The binder covered a patch of an ArsR family transcriptional regulator from Actinomycetes, made up of helical surface, an adjoining loop and nearby strands. Small nonpolar side chains lay near the middle, with charged ones around the rim. Every structure and binding outcome here was predicted from models of the complex, and none was measured.

Target sequence: MSADAVFAALGDPTRRHIVETLAAAPATATVLSKDLPMSRQAVAKHLAMLSAAELVSAERRGRETLYTLRLEPLREVTRWVETVGDEWADRLSRLERAIRD

Starting antibody Fv: VH: DVQLQESGPSLVKPSQTLSLTCSVTGDSLSNLVWSWIRKFPGNRLEYMGYVLFSGRTNYNPSLKSRISITRDTSKNQYYLDLNSVTTEDTATYYCANGNLEYWGQGTLVTVSA VL: DIVLTQSPATLSVTPGNSVSLSCRASQSIQFFLHWYQQKSHESPRLLIKFDNQLASGIPSRFSGSGSGTDFTLSINSVETEDFGMYFCQQGYLRPTTFGGGTKLEIK

Folding the sequences together gives this model.
């Protein structure tokens, strides 16, 4: 799973909102559309984009599809952010020592 | 594993604000959504609302004018404030994760003069 | 709000026998029905999610069935540790709501 695919999928505010909602519980496009100012069909299009980025998994239940958030791609993003954060912490610590000396 | 623990006063006077804290330990990636639920005397459960990692909230409409759920990201703590309480707010209060799989032990709050 | 009506309010059973608990929704909630157990002095414990999916660590003597408005929790060969309160919960429409509960007690 590439962090690039995750960042591209999460560049849209609506898809971030859907991810946040799925973090609470798995949902169908029908259930998500009750929470969003858009049609069920528009929600389904966003879910397809998230699924293509492997951010959600899909399980068919009759005429509905149940979507569940996949945490592994989010862990890749978290590791990347932490790496950047640790780099800056190291830089600030080196600067602080240099200023004292 | 995720562990949750409620804390706060066990007695609150009518018209005051009920304030509780949920402290969370364990897997940080499972800490995306946190809920508050209460159980009244007589075993009736009421879902109060949630706060997301982003700070976005959703409240039960029956409580929307009185409830506030917030998060302190630096402490991994989540807070419930319920304003203008009455004796009808006496209940055991639980914090839980978003899919209600993990629950705290519960804390009884009595509203009495 | 979606009302969940649980019946019976109390169910007395001899250990070893099987029981079924009912939860009825005021409107269709598709398969968004979850079941919880709460024993005395404990927090609720998730048993069944999405109508019929057994939660992690829950014994297979528990099962769920139903759809739409009518849901059943079944316990095969009840054990002494199964006595307590049982709640259903819907996640279909906000706000999330719970049933009034069924008390399972020893006969």
């Amino acid at each position: 799973m590439s962090a690039d695919a995750v960042f591209a999928a999460l560049g849209d505010p609506t898809r971030r909102h859907i991810v946040e909602t799925l973090a609470a519980a798995p949902a169908t496009a029908t259930v998500l559309s009750k929470d969003l100012p858009m049609s069920r069909q528009a929600v389904a299009k966003h879910l397809a984009m998230l699924s293509a980025a492997e951010l959600v998994s899909a399980e068919r239940r009759g005429r509905e599809t149940l979507y569940t958030l996949r945490l592994e791609p989010l862990r890749e993003v978290t590791r990347w952010v932490e790496t950047v954060g640790d780099e800056w912490a190291d830089r600030l610590s080196r600067l602080e020592r240099a200023i004292r000396d | 594993d995720v562990q949750l623990q409620e804390s706060g006063p066990s007695l609150v006077k009518p018209s005051q604000t009920l304030s509780l804290t949920c402290s969370v330990t364990g897997d940080s990636l499972s800490n995306l959504v946190w809920s508050w639920i209460r159980k009244f005397p007589g075993n009736r459960l009421e879902y109060m609302g949630y706060v997301l990692f982003s700070g976005r909230t959703n409240y039960n409409p029956s409580l929307k004018s009185r409830i506030s759920i917030t998060r302190d990201t630096s402490k991994n703590q989540y807070y419930l404030d319920l304003n203008s309480v009455t004796t009808e707010d006496t209940a055991t209060y639980y914090c839980a994760n978003g899919n209600l799989e993990y629950w705290g032990q519960g804390t009884l709050v009595t509203v009495s003069a | 709000d979606i009302v969940l009506t649980q019946s019976p309010a109390t169910l007395s059973v001899t250990p070893g026998n099987s029981v079924s608990l009912s939860c009825r929704a005021s409107q269709s909630i598709q398969f968004f029905l979850h079941w919880y157990q709460q024993k005395s002095h404990e927090s609720p414990r998730l048993l069944i999610k999405f109508d019929n999916q057994l939660a992690s660590g829950i014994p297979s003597r528990f099962s769920g069935s139903g759809s739409g408005t009518d849901f059943t929790l079944s316990i095969n060969s009840v054990e002494t540790e199964d006595f307590g309160m049982y709640f259903c919960q819907q996640g279909y429409l906000r706000p999330t709501t719970f049933g009034g509960g069924t008390k399972l007690e020893i006969k």

Numbering runs sequentially along each chain, with no antibody scheme. Binder residues are marked heavy-chain or light-chain, and unmarked residues belong to the target. At the start, the heavy chain faced His17, Glu20, Ala23, Ala24 and Arg75, while the light chain covered Pro26 to Asp35 and Arg61 to Leu66. Each mutant was compared with the parent, the best design up to that point.

Incorporating valine in place of light-chain Asn52, in CDR-L2, was predicted to leave affinity about the same. Both side chains only grazed Arg61, so there was apparently little to gain or lose. The parent was kept.

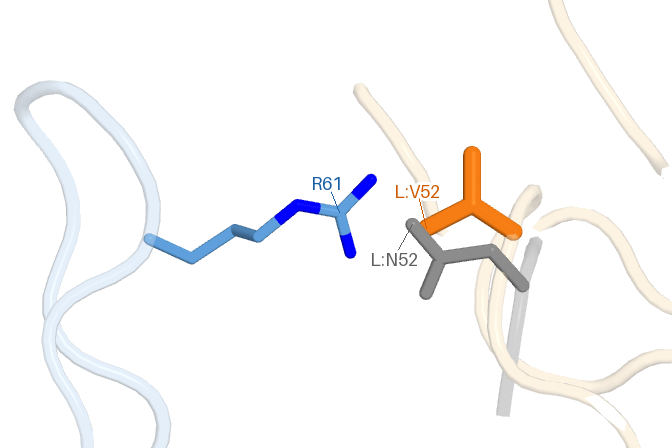
Valine (new, orange) in place of light-chain Asn52 (old, gray), beside the target's Arg61 (blue). Only one of the repeated predictions is pictured each time, with dashes for its possible hydrogen bonds; the text follows the consensus of the predictions, so the two can differ.

The CDR-H3 mutant with serine in place of heavy-chain Gly98 and tyrosine in place of heavy-chain Asn99 looked like an improvement in predicted binding. The asparagine had made a backbone-to-backbone hydrogen bond with Ala24. The tyrosine instead bonded to the Leu22 backbone and lay against Ala24, Ala25 and Pro26, a nonpolar stretch suited to a ring. The serine made no steady contact, while heavy-chain Leu32 reached Leu71 and heavy-chain Tyr50 reached Ala24. Credit could not be divided, and the pair became part of the parent.

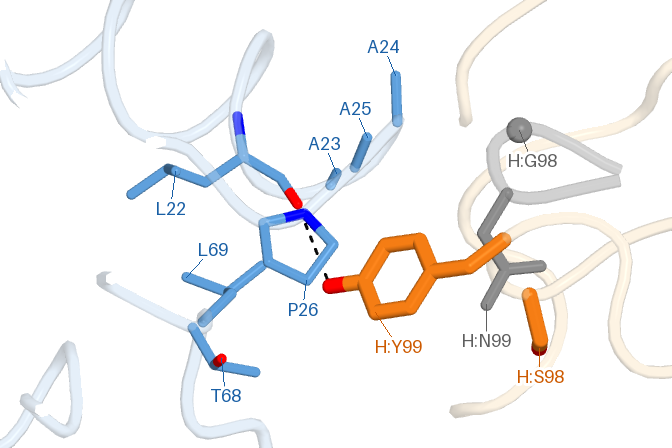
Serine and tyrosine in place of heavy-chain Gly98 and Asn99, with Leu22 through Pro26.

With tryptophan in place of heavy-chain Val33 and histidine in place of light-chain Arg94, the forecast was much weaker binding. The tryptophan added Ala23 to the valine's contact with Ala24, but the histidine gave up the salt bridge to Asp35. Lost charge pairing, crowding by the large ring, or both could have been responsible. Neither mutation was kept.

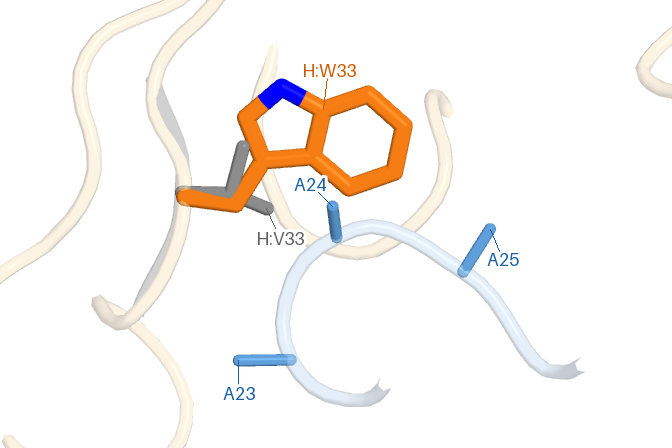
Tryptophan in place of heavy-chain Val33, with Ala23, Ala24 and Ala25.

Introduced into CDR-L2, threonine in place of light-chain Gln53 was a neutral change for predicted binding. The shorter side chain lost a hydrogen bond to Glu59 and only brushed Arg61, while heavy-chain Val33 picked up Ala23. The Glu59 bond seemed dispensable, and the parent stood.

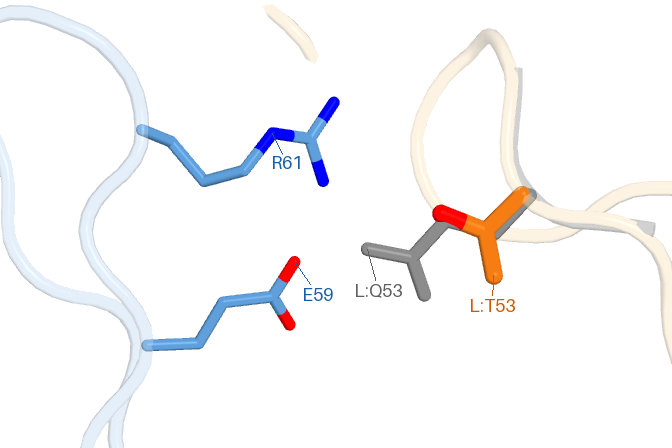
Threonine in place of light-chain Gln53, with Glu59 and Arg61.

Tyrosine in place of light-chain Phe31, in CDR-L1, strongly disfavored modeled binding and was dropped. Both rings rested on Arg61 and Leu66. Light-chain Gln53 lost its bond to Glu59, but that loss had just been tolerated, so the contacts did not explain the result. The added hydroxyl may have been costly to bury.

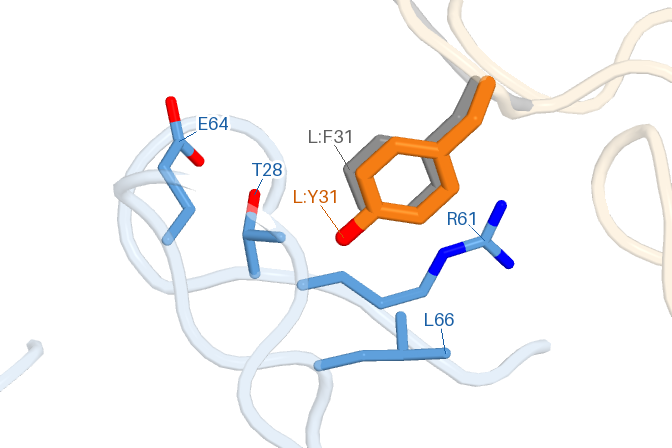
Tyrosine in place of light-chain Phe31, with Thr28, Arg61, Glu64 and Leu66.

Incorporating proline in place of heavy-chain Tyr99 made little difference to predicted affinity. This was despite the loss of the Leu22 hydrogen bond and the Pro26 packing, which left only glancing contact with Ala24 and Ala25. The tyrosine stayed, but its contacts appeared replaceable, perhaps because a rigid proline offered compensating control of loop shape.

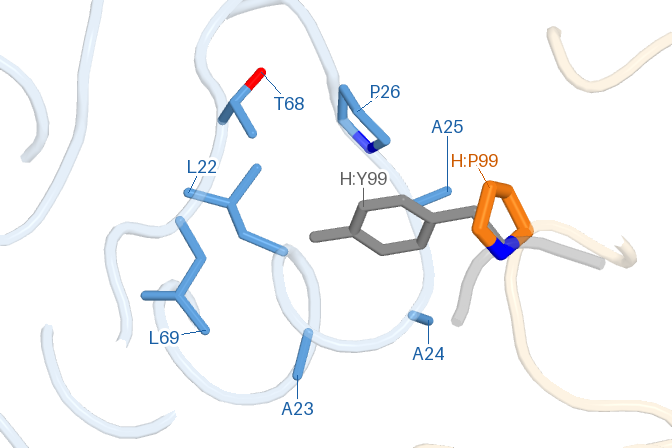
Proline in place of heavy-chain Tyr99, with Leu22 through Pro26.

The mutant with proline in place of light-chain Tyr92 looked like a large step backward in the predictions. The tyrosine, in CDR-L3, had lain against Val31 and Lys34, whereas the mutant could not be placed reliably on the target. Proline removes both the ring and a backbone NH, so lost packing or a distorted loop were each plausible. The tyrosine was retained.

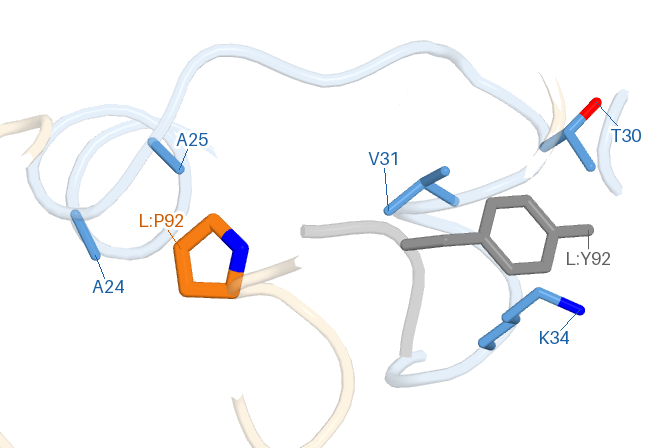
Proline in place of light-chain Tyr92, overlaid on the parent's pose, with Thr30, Val31 and Lys34.

For phenylalanine in place of heavy-chain Tyr50 and tyrosine in place of heavy-chain Arg56, both in CDR-H2, the expectation was essentially unchanged binding. The phenylalanine still met Ala24. The new tyrosine lost the arginine's hydrogen bond and packing with His17 and its salt bridge to Glu20, while heavy-chain Leu52 gained Ala23. Those polar contacts may have been worth little, or the new packing offset them. The parent remained.

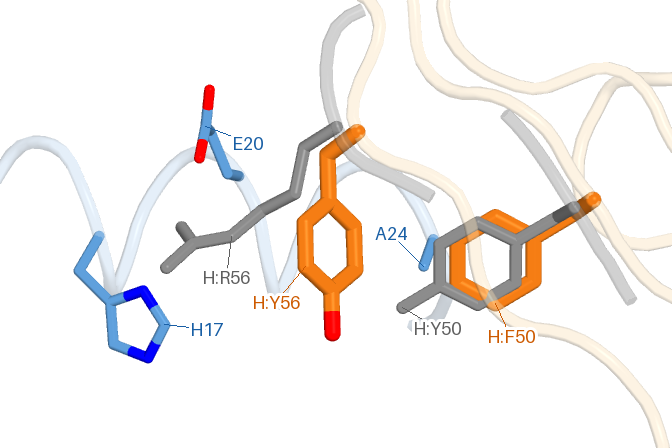
Phenylalanine and tyrosine in place of heavy-chain Tyr50 and Arg56, with His17, Glu20 and Ala24.

Introduced together, tryptophan in place of light-chain Phe50 and glutamine in place of light-chain Asn52 were a setback for predicted binding. The tryptophan preserved packing on Pro26 and Leu66 and a backbone hydrogen bond with Arg61, and also leaned on that arginine. The glutamine lost the bond that the asparagine made to Arg61 in this parent, and light-chain Gln53 switched from Glu59 to Arg61. The larger residues may have unsettled this polar network, and both were discarded.

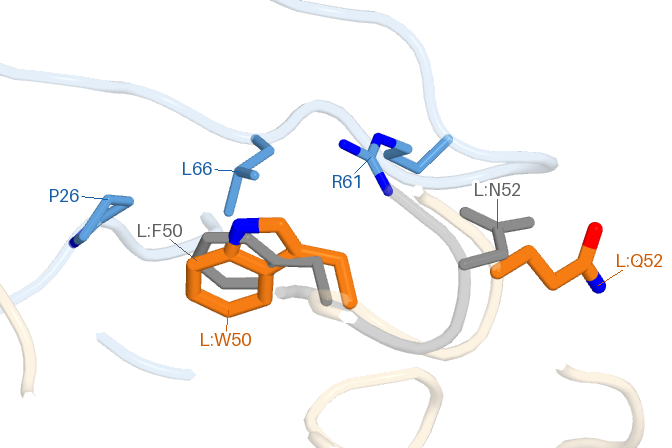
Tryptophan and glutamine in place of light-chain Phe50 and Asn52, with Pro26, Arg61 and Leu66.

Tyrosine in place of heavy-chain Leu32 and phenylalanine in place of heavy-chain Val33, within CDR-H1, disfavored modeled binding. The rings still touched Ala23 and Ala24 respectively, but the leucine's contact with Leu71 disappeared, as did that of heavy-chain Tyr50 with Ala24. Extra bulk over these alanines seemed to displace neighboring contacts, and the parent was unchanged.

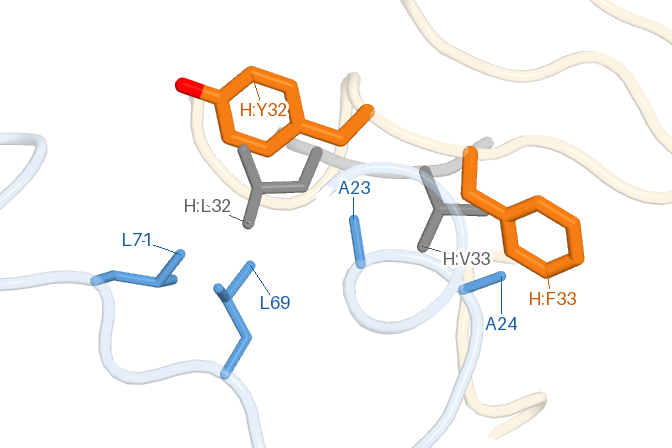
Tyrosine and phenylalanine in place of heavy-chain Leu32 and Val33, with Ala23, Ala24 and Leu71.

Incorporating methionine in place of light-chain Phe32 was predicted to boost affinity. The ring had touched Ala27, Thr28, Val31 and Leu66, and the methionine kept only Val31. Around it, however, light-chain Gln30 gained a hydrogen bond to Thr28, light-chain Tyr92 met Thr30, and light-chain Arg94 packed against Asp35. A slimmer, flexible hydrophobic side chain probably let its neighbors settle closer. This mutant became the parent.

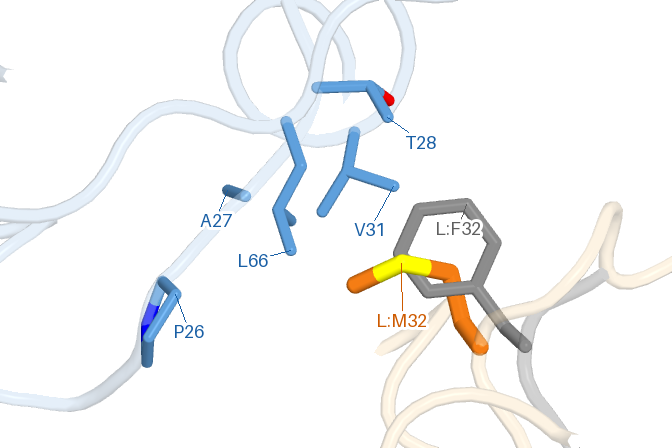
Methionine in place of light-chain Phe32, with Ala27, Thr28, Val31 and Leu66.

The mutant with glutamine in place of heavy-chain Ser30 and leucine in place of light-chain Phe31 looked like a step backward for computed binding. The glutamine, like the serine, hardly engaged the target. The leucine held Arg61 and Glu64 but lost the ring's contacts with Thr28 and Leu66, and light-chain Leu93 slipped off Lys34. A salt bridge from heavy-chain Asp27 to Arg75 appeared without rescuing the pair. The missing ring was the likelier cause, and neither mutation was kept.

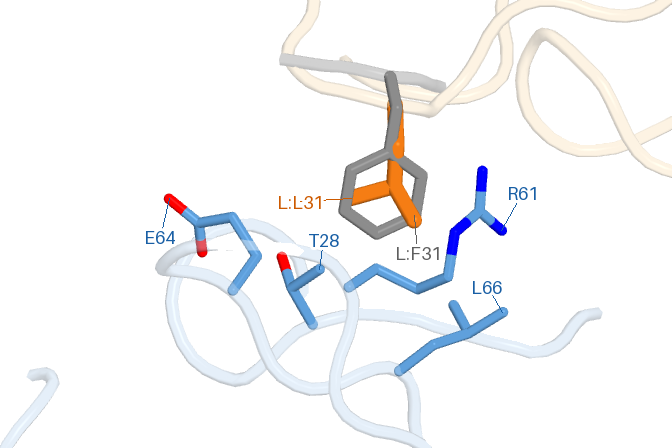
Leucine in place of light-chain Phe31, with Thr28, Arg61, Glu64 and Leu66.

With phenylalanine in place of heavy-chain Leu52 and threonine in place of light-chain Gly91, the forecast was stronger binding. The phenylalanine stayed on Glu20 and traded Ala24 for Ala23, and the threonine packed against Ala25, where glycine had merely skimmed Val31. Heavy-chain Tyr50 gained packing and a hydrogen bond with Glu20 as heavy-chain Ser54 lost its bond there, and heavy-chain Ser98 bonded to the Ala23 backbone. The mutations may have filled space on either side of the alanines. Their separate effects were unknown, and both entered the parent.

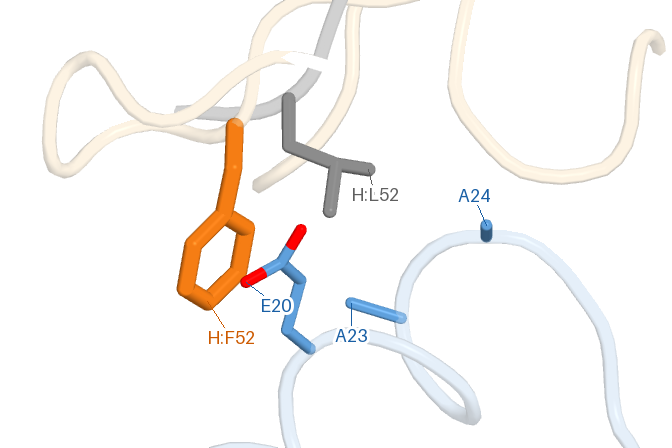
Phenylalanine in place of heavy-chain Leu52, with Glu20, Ala23 and Ala24.

Introduced into this parent, tryptophan in place of heavy-chain Phe52 and glycine in place of light-chain Asn52 were a setback for predicted binding. The tryptophan added Val19 to the contacts with Glu20 and Ala23. The glycine lost the Arg61 hydrogen bond, and light-chain Gln53 let go of Glu59. An oversized ring or a loosened CDR-L2 could have explained the decline, and the pair was set aside.

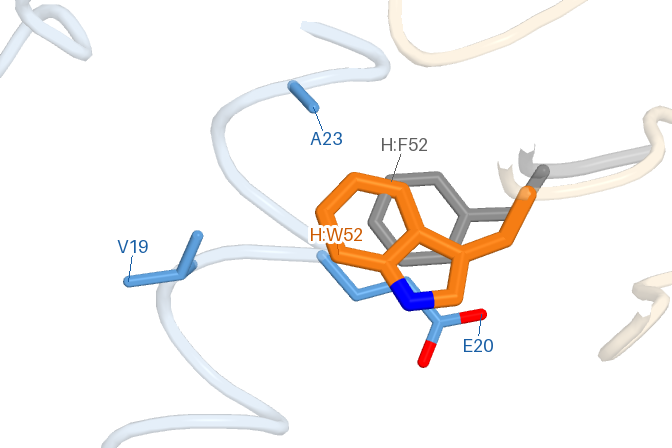
Tryptophan in place of heavy-chain Phe52, with Val19, Glu20 and Ala23.

Arginine in place of heavy-chain Ser98 and isoleucine in place of heavy-chain Tyr99 strongly disfavored modeled binding. The arginine kept the bond to the Ala23 backbone and packed on that residue, but the isoleucine retained only Pro26. Heavy-chain Tyr50 came away from Glu20, and light-chain Thr91 from Ala25. Since proline had been tolerated in place of the tyrosine, the long, charged arginine was the stronger suspect, though it was not tried alone. The parent stood.

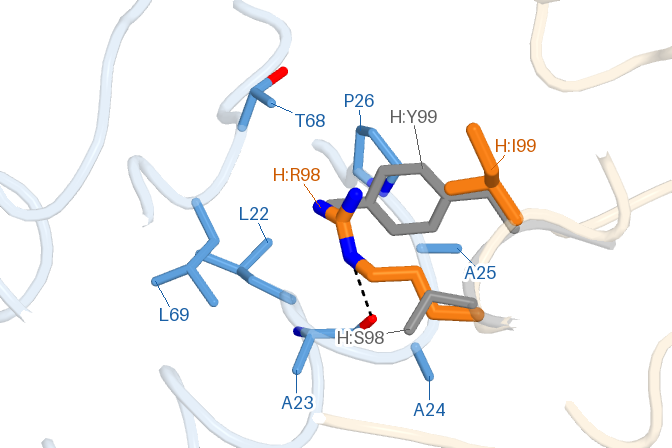
Arginine and isoleucine in place of heavy-chain Ser98 and Tyr99, with Leu22 through Pro26.

Incorporating phenylalanine in place of heavy-chain Val33 and arginine in place of heavy-chain Tyr50 was predicted to reduce affinity sharply. The valine had covered Ala23 and Ala24, and the tyrosine Glu20 and Ala24, but the mutant yielded no trustworthy pose. Arginine might have been expected to pair with Glu20, yet bulk and charge beside the alanines may have prevented a close fit. Both mutations were dropped.

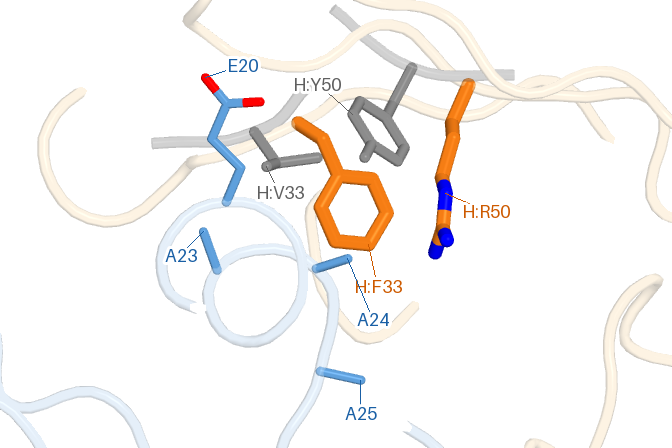
Phenylalanine and arginine in place of heavy-chain Val33 and Tyr50, with Glu20, Ala23 and Ala24.

The mutant with phenylalanine in place of heavy-chain Val33 and threonine in place of heavy-chain Phe52 looked far worse in the predictions. The new ring still met Ala23 and Ala24, while the threonine exchanged packing for a hydrogen bond to Glu20. Heavy-chain Phe53 and Ser54 also engaged that glutamate, but heavy-chain Tyr50 lost it, and light-chain Met32 lost the Leu66 contact it had in this parent. Polar contacts apparently could not make up for disturbed packing, and the parent was kept.

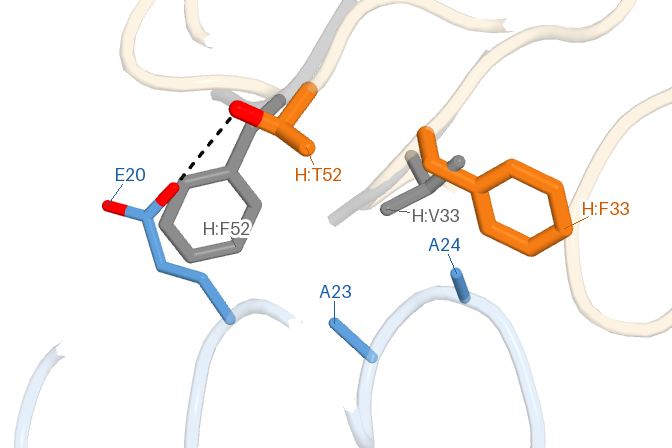
Phenylalanine and threonine in place of heavy-chain Val33 and Phe52, with Glu20, Ala23 and Ala24.

For tyrosines in place of light-chain Gln30 and light-chain Asp51, the expectation was much weaker binding. The glutamine had hydrogen-bonded to Thr28 and Glu64, whereas its replacement only grazed Glu64. The other tyrosine was as marginal to Arg61 as the aspartate had been, and light-chain Met32 again left Leu66. Loss of the glutamine's amide was the most visible explanation, though not an isolated one. Neither mutation was kept.

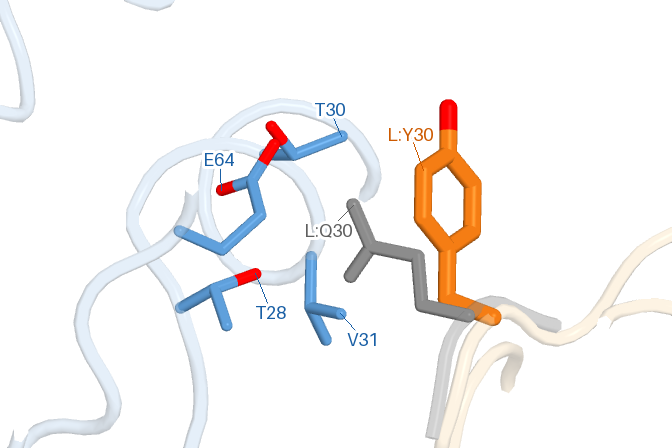
Tyrosine in place of light-chain Gln30, with Thr28, Val31 and Glu64.

The best design carried heavy-chain Phe52, Ser98 and Tyr99 with light-chain Met32 and Thr91. It was predicted to bind far better than the starting Fv, with a confidently modeled interface.

Its sequence: VH: DVQLQESGPSLVKPSQTLSLTCSVTGDSLSNLVWSWIRKFPGNRLEYMGYVFFSGRTNYNPSLKSRISITRDTSKNQYYLDLNSVTTEDTATYYCANSYLEYWGQGTLVTVSA VL: DIVLTQSPATLSVTPGNSVSLSCRASQSIQFMLHWYQQKSHESPRLLIKFDNQLASGIPSRFSGSGSGTDFTLSINSVETEDFGMYFCQQTYLRPTTFGGGTKLEIK

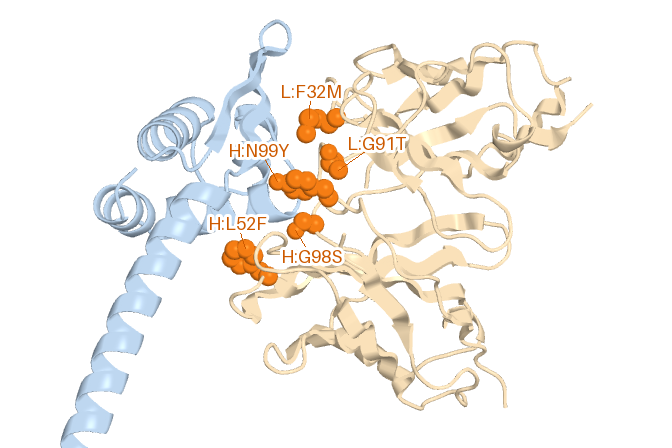
The whole final complex, with the target pale blue, the binder pale orange and the side chains that differ from the start as orange spheres.

Overall, the predictions favored a close, mostly nonpolar fit over Ala23 through Pro26. In the heavy chain, that meant compact hydrophobic residues at 32 and 33, serine at 98, and tyrosine or proline at 99, with light-chain Thr91 alongside. Glu20 was best served by heavy-chain Tyr50 and Phe52, while its salt bridge with heavy-chain Arg56 seemed less important. In the light chain, the favored set was phenylalanine at 31 and 50 around Arg61 and Leu66, flexible methionine at 32 against Val31, and tyrosine at 92 on Val31 and Lys34. Light-chain Gln30, Asn52 and Arg94 supplied polar partners for Thr28 and Glu64, for Arg61, and for Asp35, respectively.

The predictions argued against tyrosine at light-chain 31 and proline at light-chain 92. On the weaker evidence of paired mutations, they also argued against aromatics at heavy-chain 33, arginine at heavy-chain 50 or 98, and tryptophan at heavy-chain 52 or light-chain 50. They tended to favor side chains that let their neighbors reach the target over those that simply touched more of it.